# A minibinder against the helix and sheet surface of Hcp

The binder covers a surface of Hcp, the tube protein of the type VI secretion system, formed by a helix, the neighbouring β-strands and several flanking loops. The target sequence comes from Yersiniaceae and may represent one domain of the protein. The binder is an 86-residue miniprotein that meets it mainly through a five-stranded sheet. Every structure and change in binding described here is a computational prediction rather than an experimental observation.

Target sequence: MMFAYMWLKDENGEPVPGSVKEAGKEGSCEILGMDYDIGISANHDVQPPVLTRRRGPVHVEKPLDRATPWLQEAIDTGRKLGEIKIMCYRNEKARQEDQPFSMTFTGVQLTSIFVNIGPGFENGTPPHSMLETLGFRYDAFIWKDEQGDVVYEDPGDENPGEAA

Starting binder: DIVKELIELVREKAKEGSTIVVNYQDKNGKFYPVVLKNGDILEKLEKVLEDLVDKGLDFAIMIFYDDEITAYAYINGKIYFFEKKN

Predicted complex (target, then binder):
Amino acid sequence: MMFAYMWLKDENGEPVPGSVKEAGKEGSCEILGMDYDIGISANHDVQPPVLTRRRGPVHVEKPLDRATPWLQEAIDTGRKLGEIKIMCYRNEKARQEDQPFSMTFTGVQLTSIFVNIGPGFENGTPPHSMLETLGFRYDAFIWKDEQGDVVYEDPGDENPGEAA
Amino acid sequence: DIVKELIELVREKAKEGSTIVVNYQDKNGKFYPVVLKNGDILEKLEKVLEDLVDKGLDFAIMIFYDDEITAYAYINGKIYFFEKKN
């Protein structure tokens, strides 16, 4: 079972607090699931082929929490986030020993929010989940393993001559 | 009157400083937020709900106060209630 926590920063670098109260993870959002699409596309209509990096949207499933009204307002008004940082623990032991791997997205634009509040009425049980799925795109992304080593980096396309 | 019923339910749960978010899905399946804070929240909410009921749309009303979350879903003419503390 994987455990994940997300920290949000607004466009000015200020925290947007979530509801997690666990020591060492205060102010984060609990993350229940995540998916993303990163790839290289080739335009073979030219020689040599032109390669382009895809930055497909990232989707994150989380409980509704303290951050939700800020996020809902942000997508409504087009407000950007400076950073989304997600820290994942492979299992309970890694979580207790604070051995996460991390994904940090910068230059973030929310693209969708889907709220799922499951009615239990049709099934004869009370609903137990109040969830949202955030979709977002980003300018840059870094993925680090448990040792802090960079596994993958998308430094962004702005000023390509300055990439290092 | 369903709108008045929902307003009374929200009035019972909303506190000074609450934020109310209405999520609805239009007939094409696209989701929209309506975020209500400050001032005449219940009056604004009533107008939003009147419009959504008139259009025959399903929606959710979410009430946020600190770490407390209350939700009312209006789906196929029925009201569902959800509550949690984080």
């Amino acid at each position: 079972m994987m455990f994940a926590y997300m920290w949000l920063k607004d466009e000015n670098g200020e925290p947007v607090p979530g509801s997690v109260k666990e020591a060492g993870k205060e102010g984060s959002c609990e993350i229940l699931g995540m998916d993303y699409d990163i790839g290289i596309s080739a335009n073979h209509d030219v020689q040599p082929p032109v390669l382009t990096r895809r930055r497909g949207p990232v989707h994150v499933e989380k409980p509704l929490d303290r951050a939700t009204p800020w996020l809902q307002e942000a997508i409504d008004t087009g407000r950007k986030l400076g950073e989304i940082k997600i820290m994942c623990y492979r299992n309970e032991k890694a979580r207790q020993e604070d051995q996460p791997f991390s994904m940090t997205f910068t230059g973030v634009q929310l693209t969708s929010i889907f709220v799922n509040i499951g009615p239990g009425f049709e099934n004869g049980t009370p609903p137990h989940s109040m969830l949202e799925t955030l979709g977002f795109r980003y300018d840059a992304f870094i993925w680090k393993d448990e040792q802090g080593d960079v596994v993958y980096e998308d430094p962004g396309d702005e000023n390509p001559g300055e990439a290092a | 009157d369903i709108v008045k019923e929902l307003i009374e339910l929200v009035r019972e749960k909303a506190k000074e400083g609450s934020t109310i978010v209405v999520n609805y899905q239009d007939k094409n399946g696209k989701f929209y937020p309506v975020v209500l804070k400050n001032g005449d929240i219940l009056e604004k909410l009533e107008k939003v709900l009147e419009d959504l009921v008139d259009k025959g749309l399903d929606f959710a009303i979410m009430i946020f106060y600190d770490d407390e979350i209350t939700a009312y879903a209006y789906i196929n003419g029925k009201i569902y209630f959800f509550e949690k503390k984080n």

Each step applies one or more substitutions to the current lead, the best design up to that point. Substitutions always refer to the binder.

## Strands facing the target's helix and sheet

Step 1 introduces P33F, and with this substitution the binder is predicted to hold the target more strongly. On strand 2, the original proline rests against Q72 and D76 of the target helix. Phenylalanine keeps Q72 and leaves D76, reaching instead to I75 in the helix and I113 and V115 in the adjacent strand. The ring probably pays off by covering these nonpolar side chains, enough to outweigh the loss of binder N23's hydrogen bond to target Q72 and the contacts of binder V35 with target Q72 and binder Y80 with target P119. P33F is carried forward.

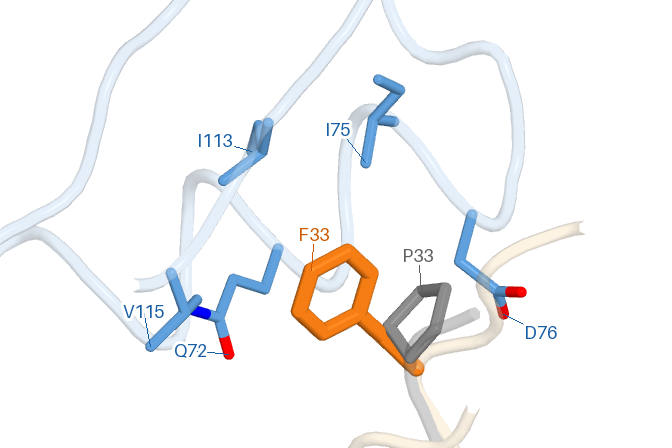
P33F beside target Q72, I75, D76, I113 and V115, with the old side chain in gray, the new one in orange and target residues in blue. The close-ups each come from a single predicted structure, whose polar contacts are dashed; only those that persist from model to model count as bonds in the text.

In step 2, the F82R variant wins on predicted affinity against the current lead. The phenylalanine on strand 5 lies along target I117, G118, P119 and H128. Arginine contacts I117 and M130 and forms hydrogen bonds to the backbone of I117 and G118. A long, flexible chain with a charged tip may suit this place, where nonpolar side chains border accessible backbone. The lead now includes F82R.

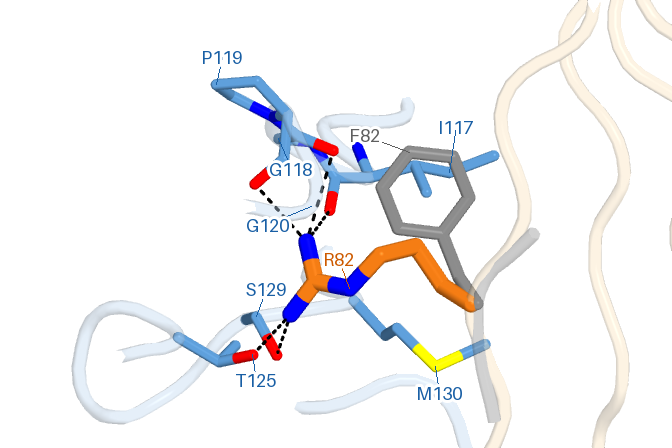
F82R with target I117, G118, P119, G120, S129 and M130.

Step 3 places F31E+A60I on the binder, and computed binding rises. On strand 2, F31 leans on target F114, which the glutamate only grazes. On strand 3, A60 scarcely reaches target I117, whereas isoleucine sits against it. Added nonpolar contact is a plausible source of the gain, but the share of each substitution cannot be separated. Both are kept.

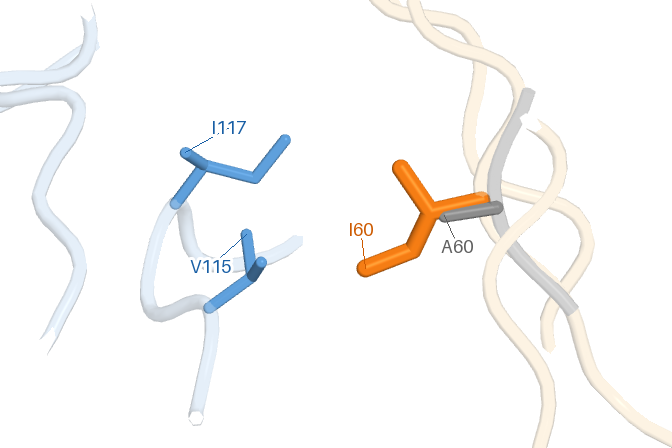
A60I with target V115 and I117.

If the binder receives F33P+D54N, as in step 4, it is expected to bind far less strongly. Proline returns to target Q72 and D76, giving up I75, I113 and V115. Position 54, in the binder's second helix, has no persistent target contact with either side chain. Elsewhere, binder N23 regains its hydrogen bond to target Q72, and binder E31 contacts target F114 and bonds to the V115 backbone, while binder D67 loses its bond to target S19. Removal of the ring is the likely cause, given step 1, although this pair does not isolate it. Neither substitution is retained.

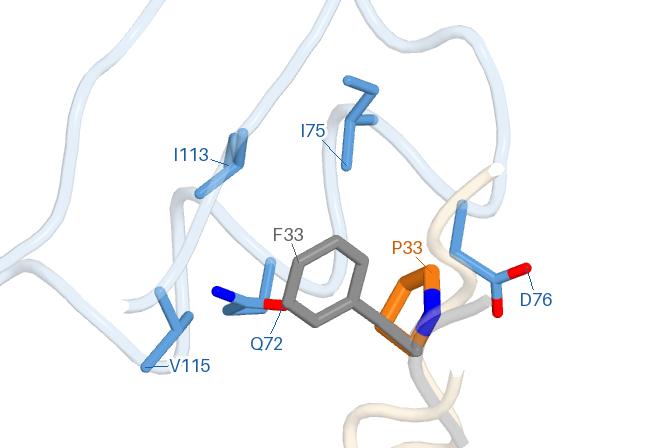
F33P with target Q72, I75, D76, I113 and V115.

## The first two strands, around target P69 and Q72

Against the current lead, the T19I variant of step 5 comes out ahead on modelled affinity. Threonine and isoleucine both touch target P69 from strand 1, but isoleucine replaces the hydroxyl with hydrocarbon, presumably a better match for the proline ring. Binder I60 also gains contact with target V115, and binder M62 with target Q72, so the sheet may settle more closely. T19I joins the lead.

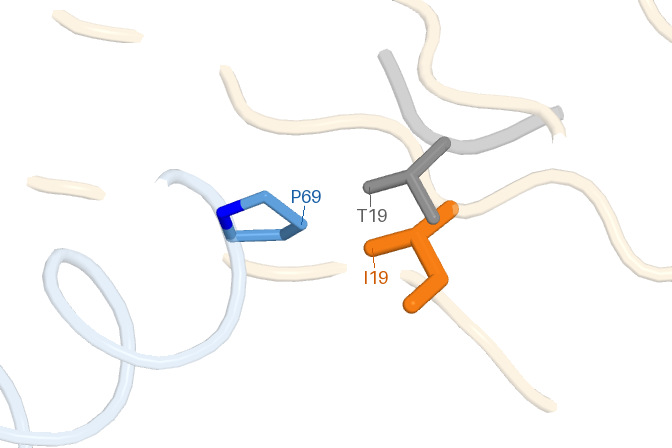
T19I with target P69.

Step 6 brings N23K, and predicted binding falls. At this strand 1 position, asparagine and lysine each only brush target V115. The contacts of binder I60 with target V115 and binder M62 with target Q72 disappear. The longer side chain may disturb its neighbours, though its own contacts do not explain the decline. N23 stays.

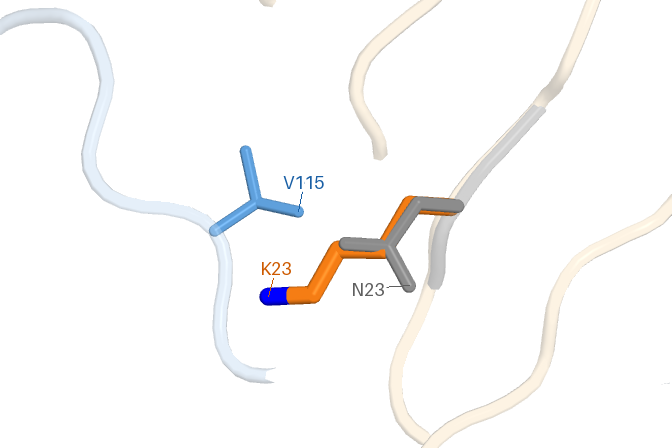
N23K with target V115.

With F33P alone, in step 7, the binder is predicted to attach far more weakly. Proline touches target Q72, I75 and D76 but cannot reach I113 or V115, and binder M62 parts from target Q72. Binder N23 gains a hydrogen bond to target Q72 and contact with V115, and binder E31 bonds to the V115 backbone, yet these do not compensate. The isolated reversal suggests that spanning the target's helix and strand matters more than the extra polar interactions. F33 remains in the lead.

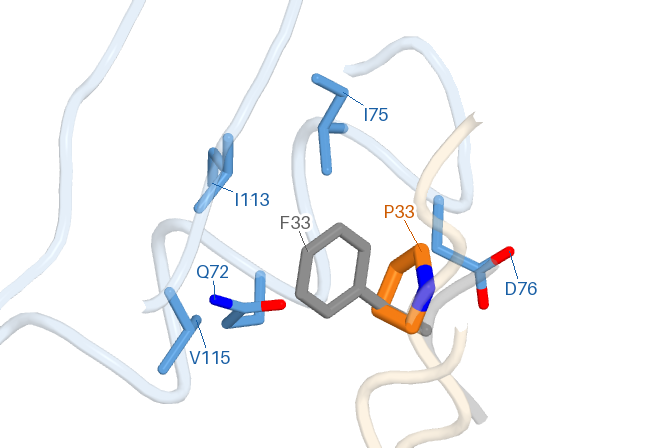
F33P with target Q72, I75, D76, I113 and V115.

The V21N variant of step 8 loses heavily to the current lead on computed affinity. Valine on strand 1 rests against target Q72. Asparagine forms a hydrogen bond to that residue and touches P69, and binder V35 also reaches target Q72. However, binder F33 loses target V115, and binder M62 loses target Q72. An amide is costly to strip of water and is less suited to a strand than valine, either of which could outweigh the new bond. V21 is kept.

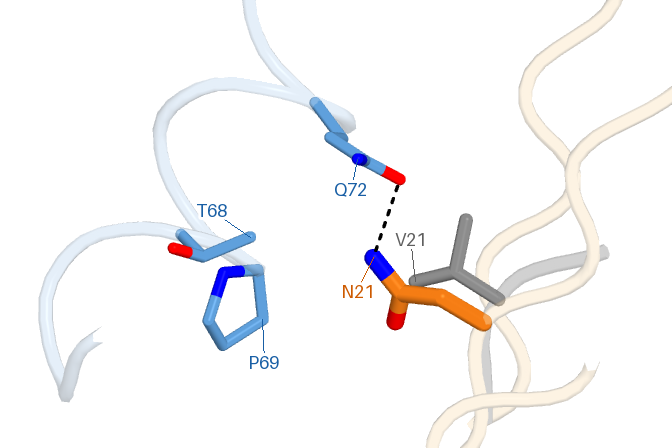
V21N with target T68, P69 and Q72.

## Strands 4, 5 and 1, along the target's sheet

Step 9 puts T70R on the binder, and predicted binding is essentially flat. Neither threonine nor arginine at this strand 4 position makes a lasting contact with the target, which probably explains why the added size and charge have little effect. The lead is unchanged.

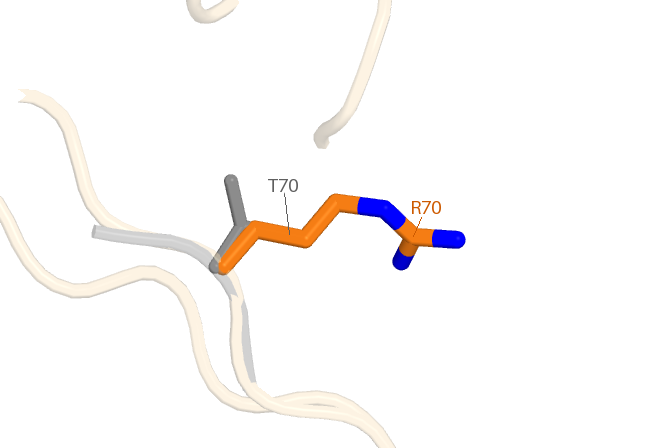
T70R, with no target residue near enough to be drawn.

If R82K is introduced, as in step 10, the binder is expected to bind about as strongly as before. In the current lead, arginine contacts target I117, P119 and M130 and bonds to the G118 backbone. Lysine keeps I117 and M130, exchanges P119 for F121 and S129, and lacks the bond. Binder M62 also loses target Q72. Neither that contact nor the backbone bond therefore seems essential, and the long, positively charged chain common to both residues may be what counts. R82 is retained.

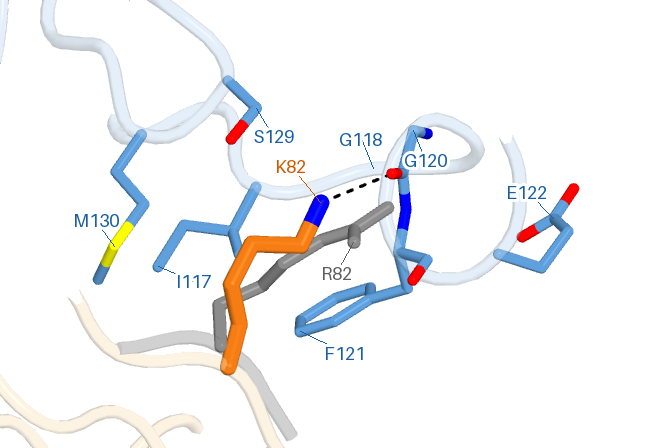
R82K with target I117, G118, G120, F121, E122, S129 and M130.

Against the current lead, the N23Y variant of step 11 falls behind on predicted affinity. Where asparagine hardly meets target V115, tyrosine lies against it and forms a hydrogen bond to its backbone. As with lysine, however, binder I60 loses target V115 and binder M62 loses target Q72. Both larger residues may crowd the surrounding interface, whatever they gain for themselves. The substitution is discarded.

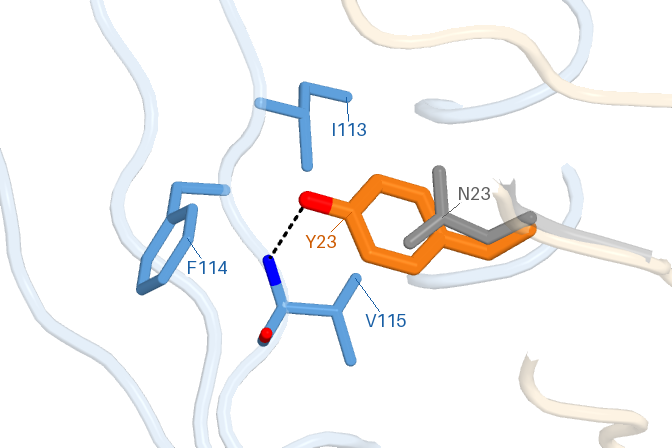
N23Y with target I113, F114 and V115.

Step 12 makes the substitution K84I, and modelled binding goes down. Lysine on strand 5 lies against target L64 and M130 and donates a hydrogen bond to the L64 backbone. Isoleucine keeps M130 and picks up P127 but loses L64 altogether. The shorter, nonpolar chain apparently cannot replace lysine's combination of reach and hydrogen bonding, and K84 stays.

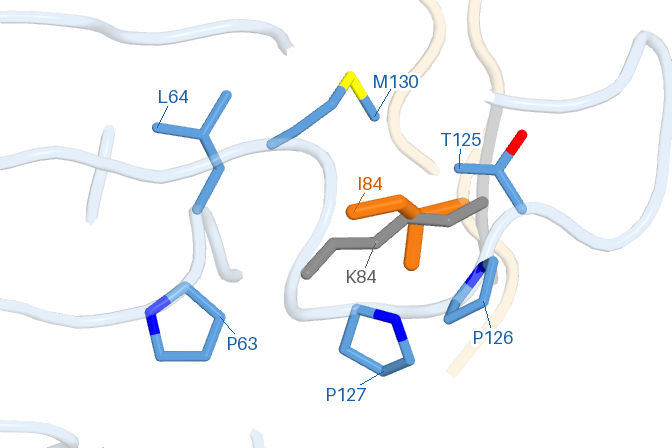
K84I with target P63, L64, T125, P126, P127 and M130.

## Target Q72, I117 and the charged loops

When the binder carries N23K+F33P, in step 13, it is predicted to bind less strongly. Proline touches only target D76. Lysine now contacts target Q72 and V115 and forms hydrogen bonds to Q72 and the I113 backbone. Binder V21 gains target P69 and binder V35 gains target Q72, while binder M62 loses Q72. The decline is milder than with F33P alone, which suggests that lysine partly fills the space the ring vacates. The pair is not carried forward.

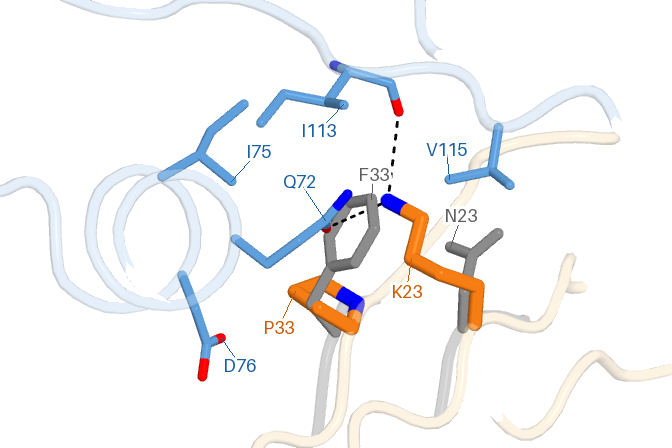
F33P and N23K with target Q72, I75, D76, I113 and V115.

In step 14, the F33P+A73I variant trails the current lead by a wide margin on computed affinity. Proline again trades target I75, I113 and V115 for D76 while keeping Q72. On strand 4, binder A73 has no stable partner, whereas isoleucine reaches target I117. Binder V21, N23 and V35 gain target P69, V115 and Q72 respectively, and binder M62 loses Q72. These additions do not appear to offset the missing ring, and the effect of A73I alone is unknown. Both substitutions are dropped.

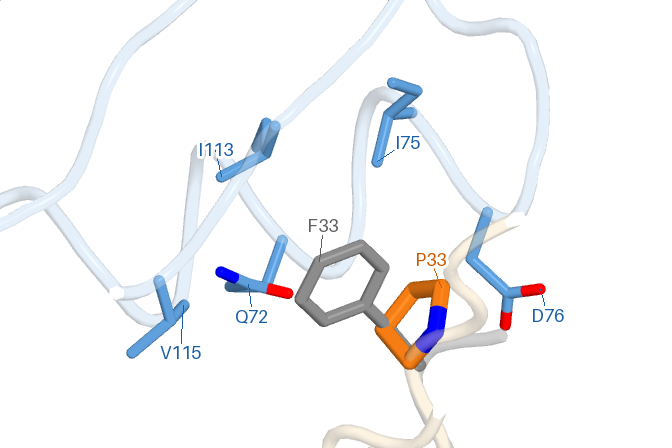
F33P with target Q72, I75, D76, I113 and V115.

Step 15 places D67N on the binder, and predicted binding drops. The aspartate, in the loop between strands 3 and 4, forms salt bridges with target K21 and R66 and a hydrogen bond to target S19. Asparagine is similar in shape but neutral, and it makes only glancing contact with these residues. Binder I69 also loses target D65, and binder M62 loses target Q72. The negative charge probably holds this loop against the basic patch, and D67 is kept.

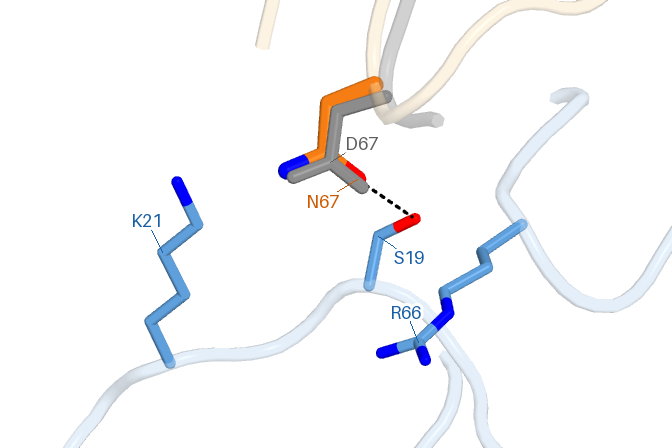
D67N with target S19, K21 and R66.

## What the Hcp surface asks of a binder

The best design overall is the lead from step 5, carrying T19I+F31E+P33F+A60I+F82R. It is predicted to bind far more strongly than the starting design, and its interface is modelled with confidence.

Final binder: DIVKELIELVREKAKEGSIIVVNYQDKNGKEYFVVLKNGDILEKLEKVLEDLVDKGLDFIIMIFYDDEITAYAYINGKIYFREKKN

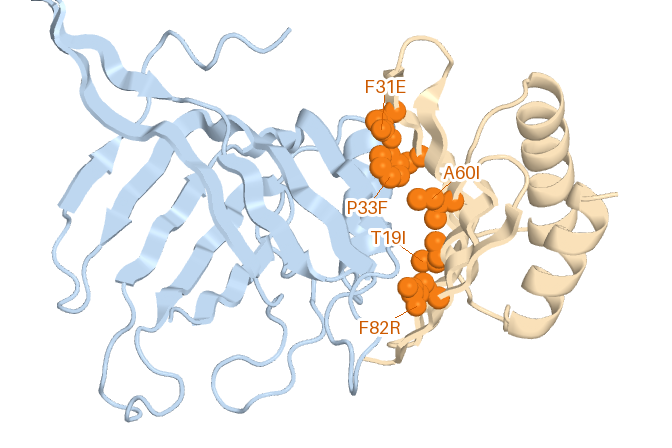
The whole final complex, with the target in pale blue, the binder in pale orange and the side chains that differ from the start as orange spheres.

The predictions favor a nonpolar centre. Binder position 33 benefits from a large ring spanning target Q72, I75, I113 and V115, and branched hydrocarbon side chains suit positions 19 and 21, against target P69 and Q72. Binder I60 covers target V115 and I117, although its benefit is seen only together with F31E. Binder M62, F64 and I69 extend this surface but are never varied.

Around that centre, the predictions favor charged residues: an aspartate at binder position 67 facing target K21 and R66, arginine or lysine at 82 along target I117 and M130, and a lysine at 84 that reaches the target L64 backbone. Salt bridges from binder K37 to target E73 and binder D66 to target R66 are also present, though untested.

The changes to avoid are proline at binder position 33, a polar amide at 21, larger residues at 23 while F33 is present, loss of the charge at 67 and a shorter nonpolar residue at 84. In these models, a new hydrogen bond near the centre does not make up for the nonpolar contact lost along with it.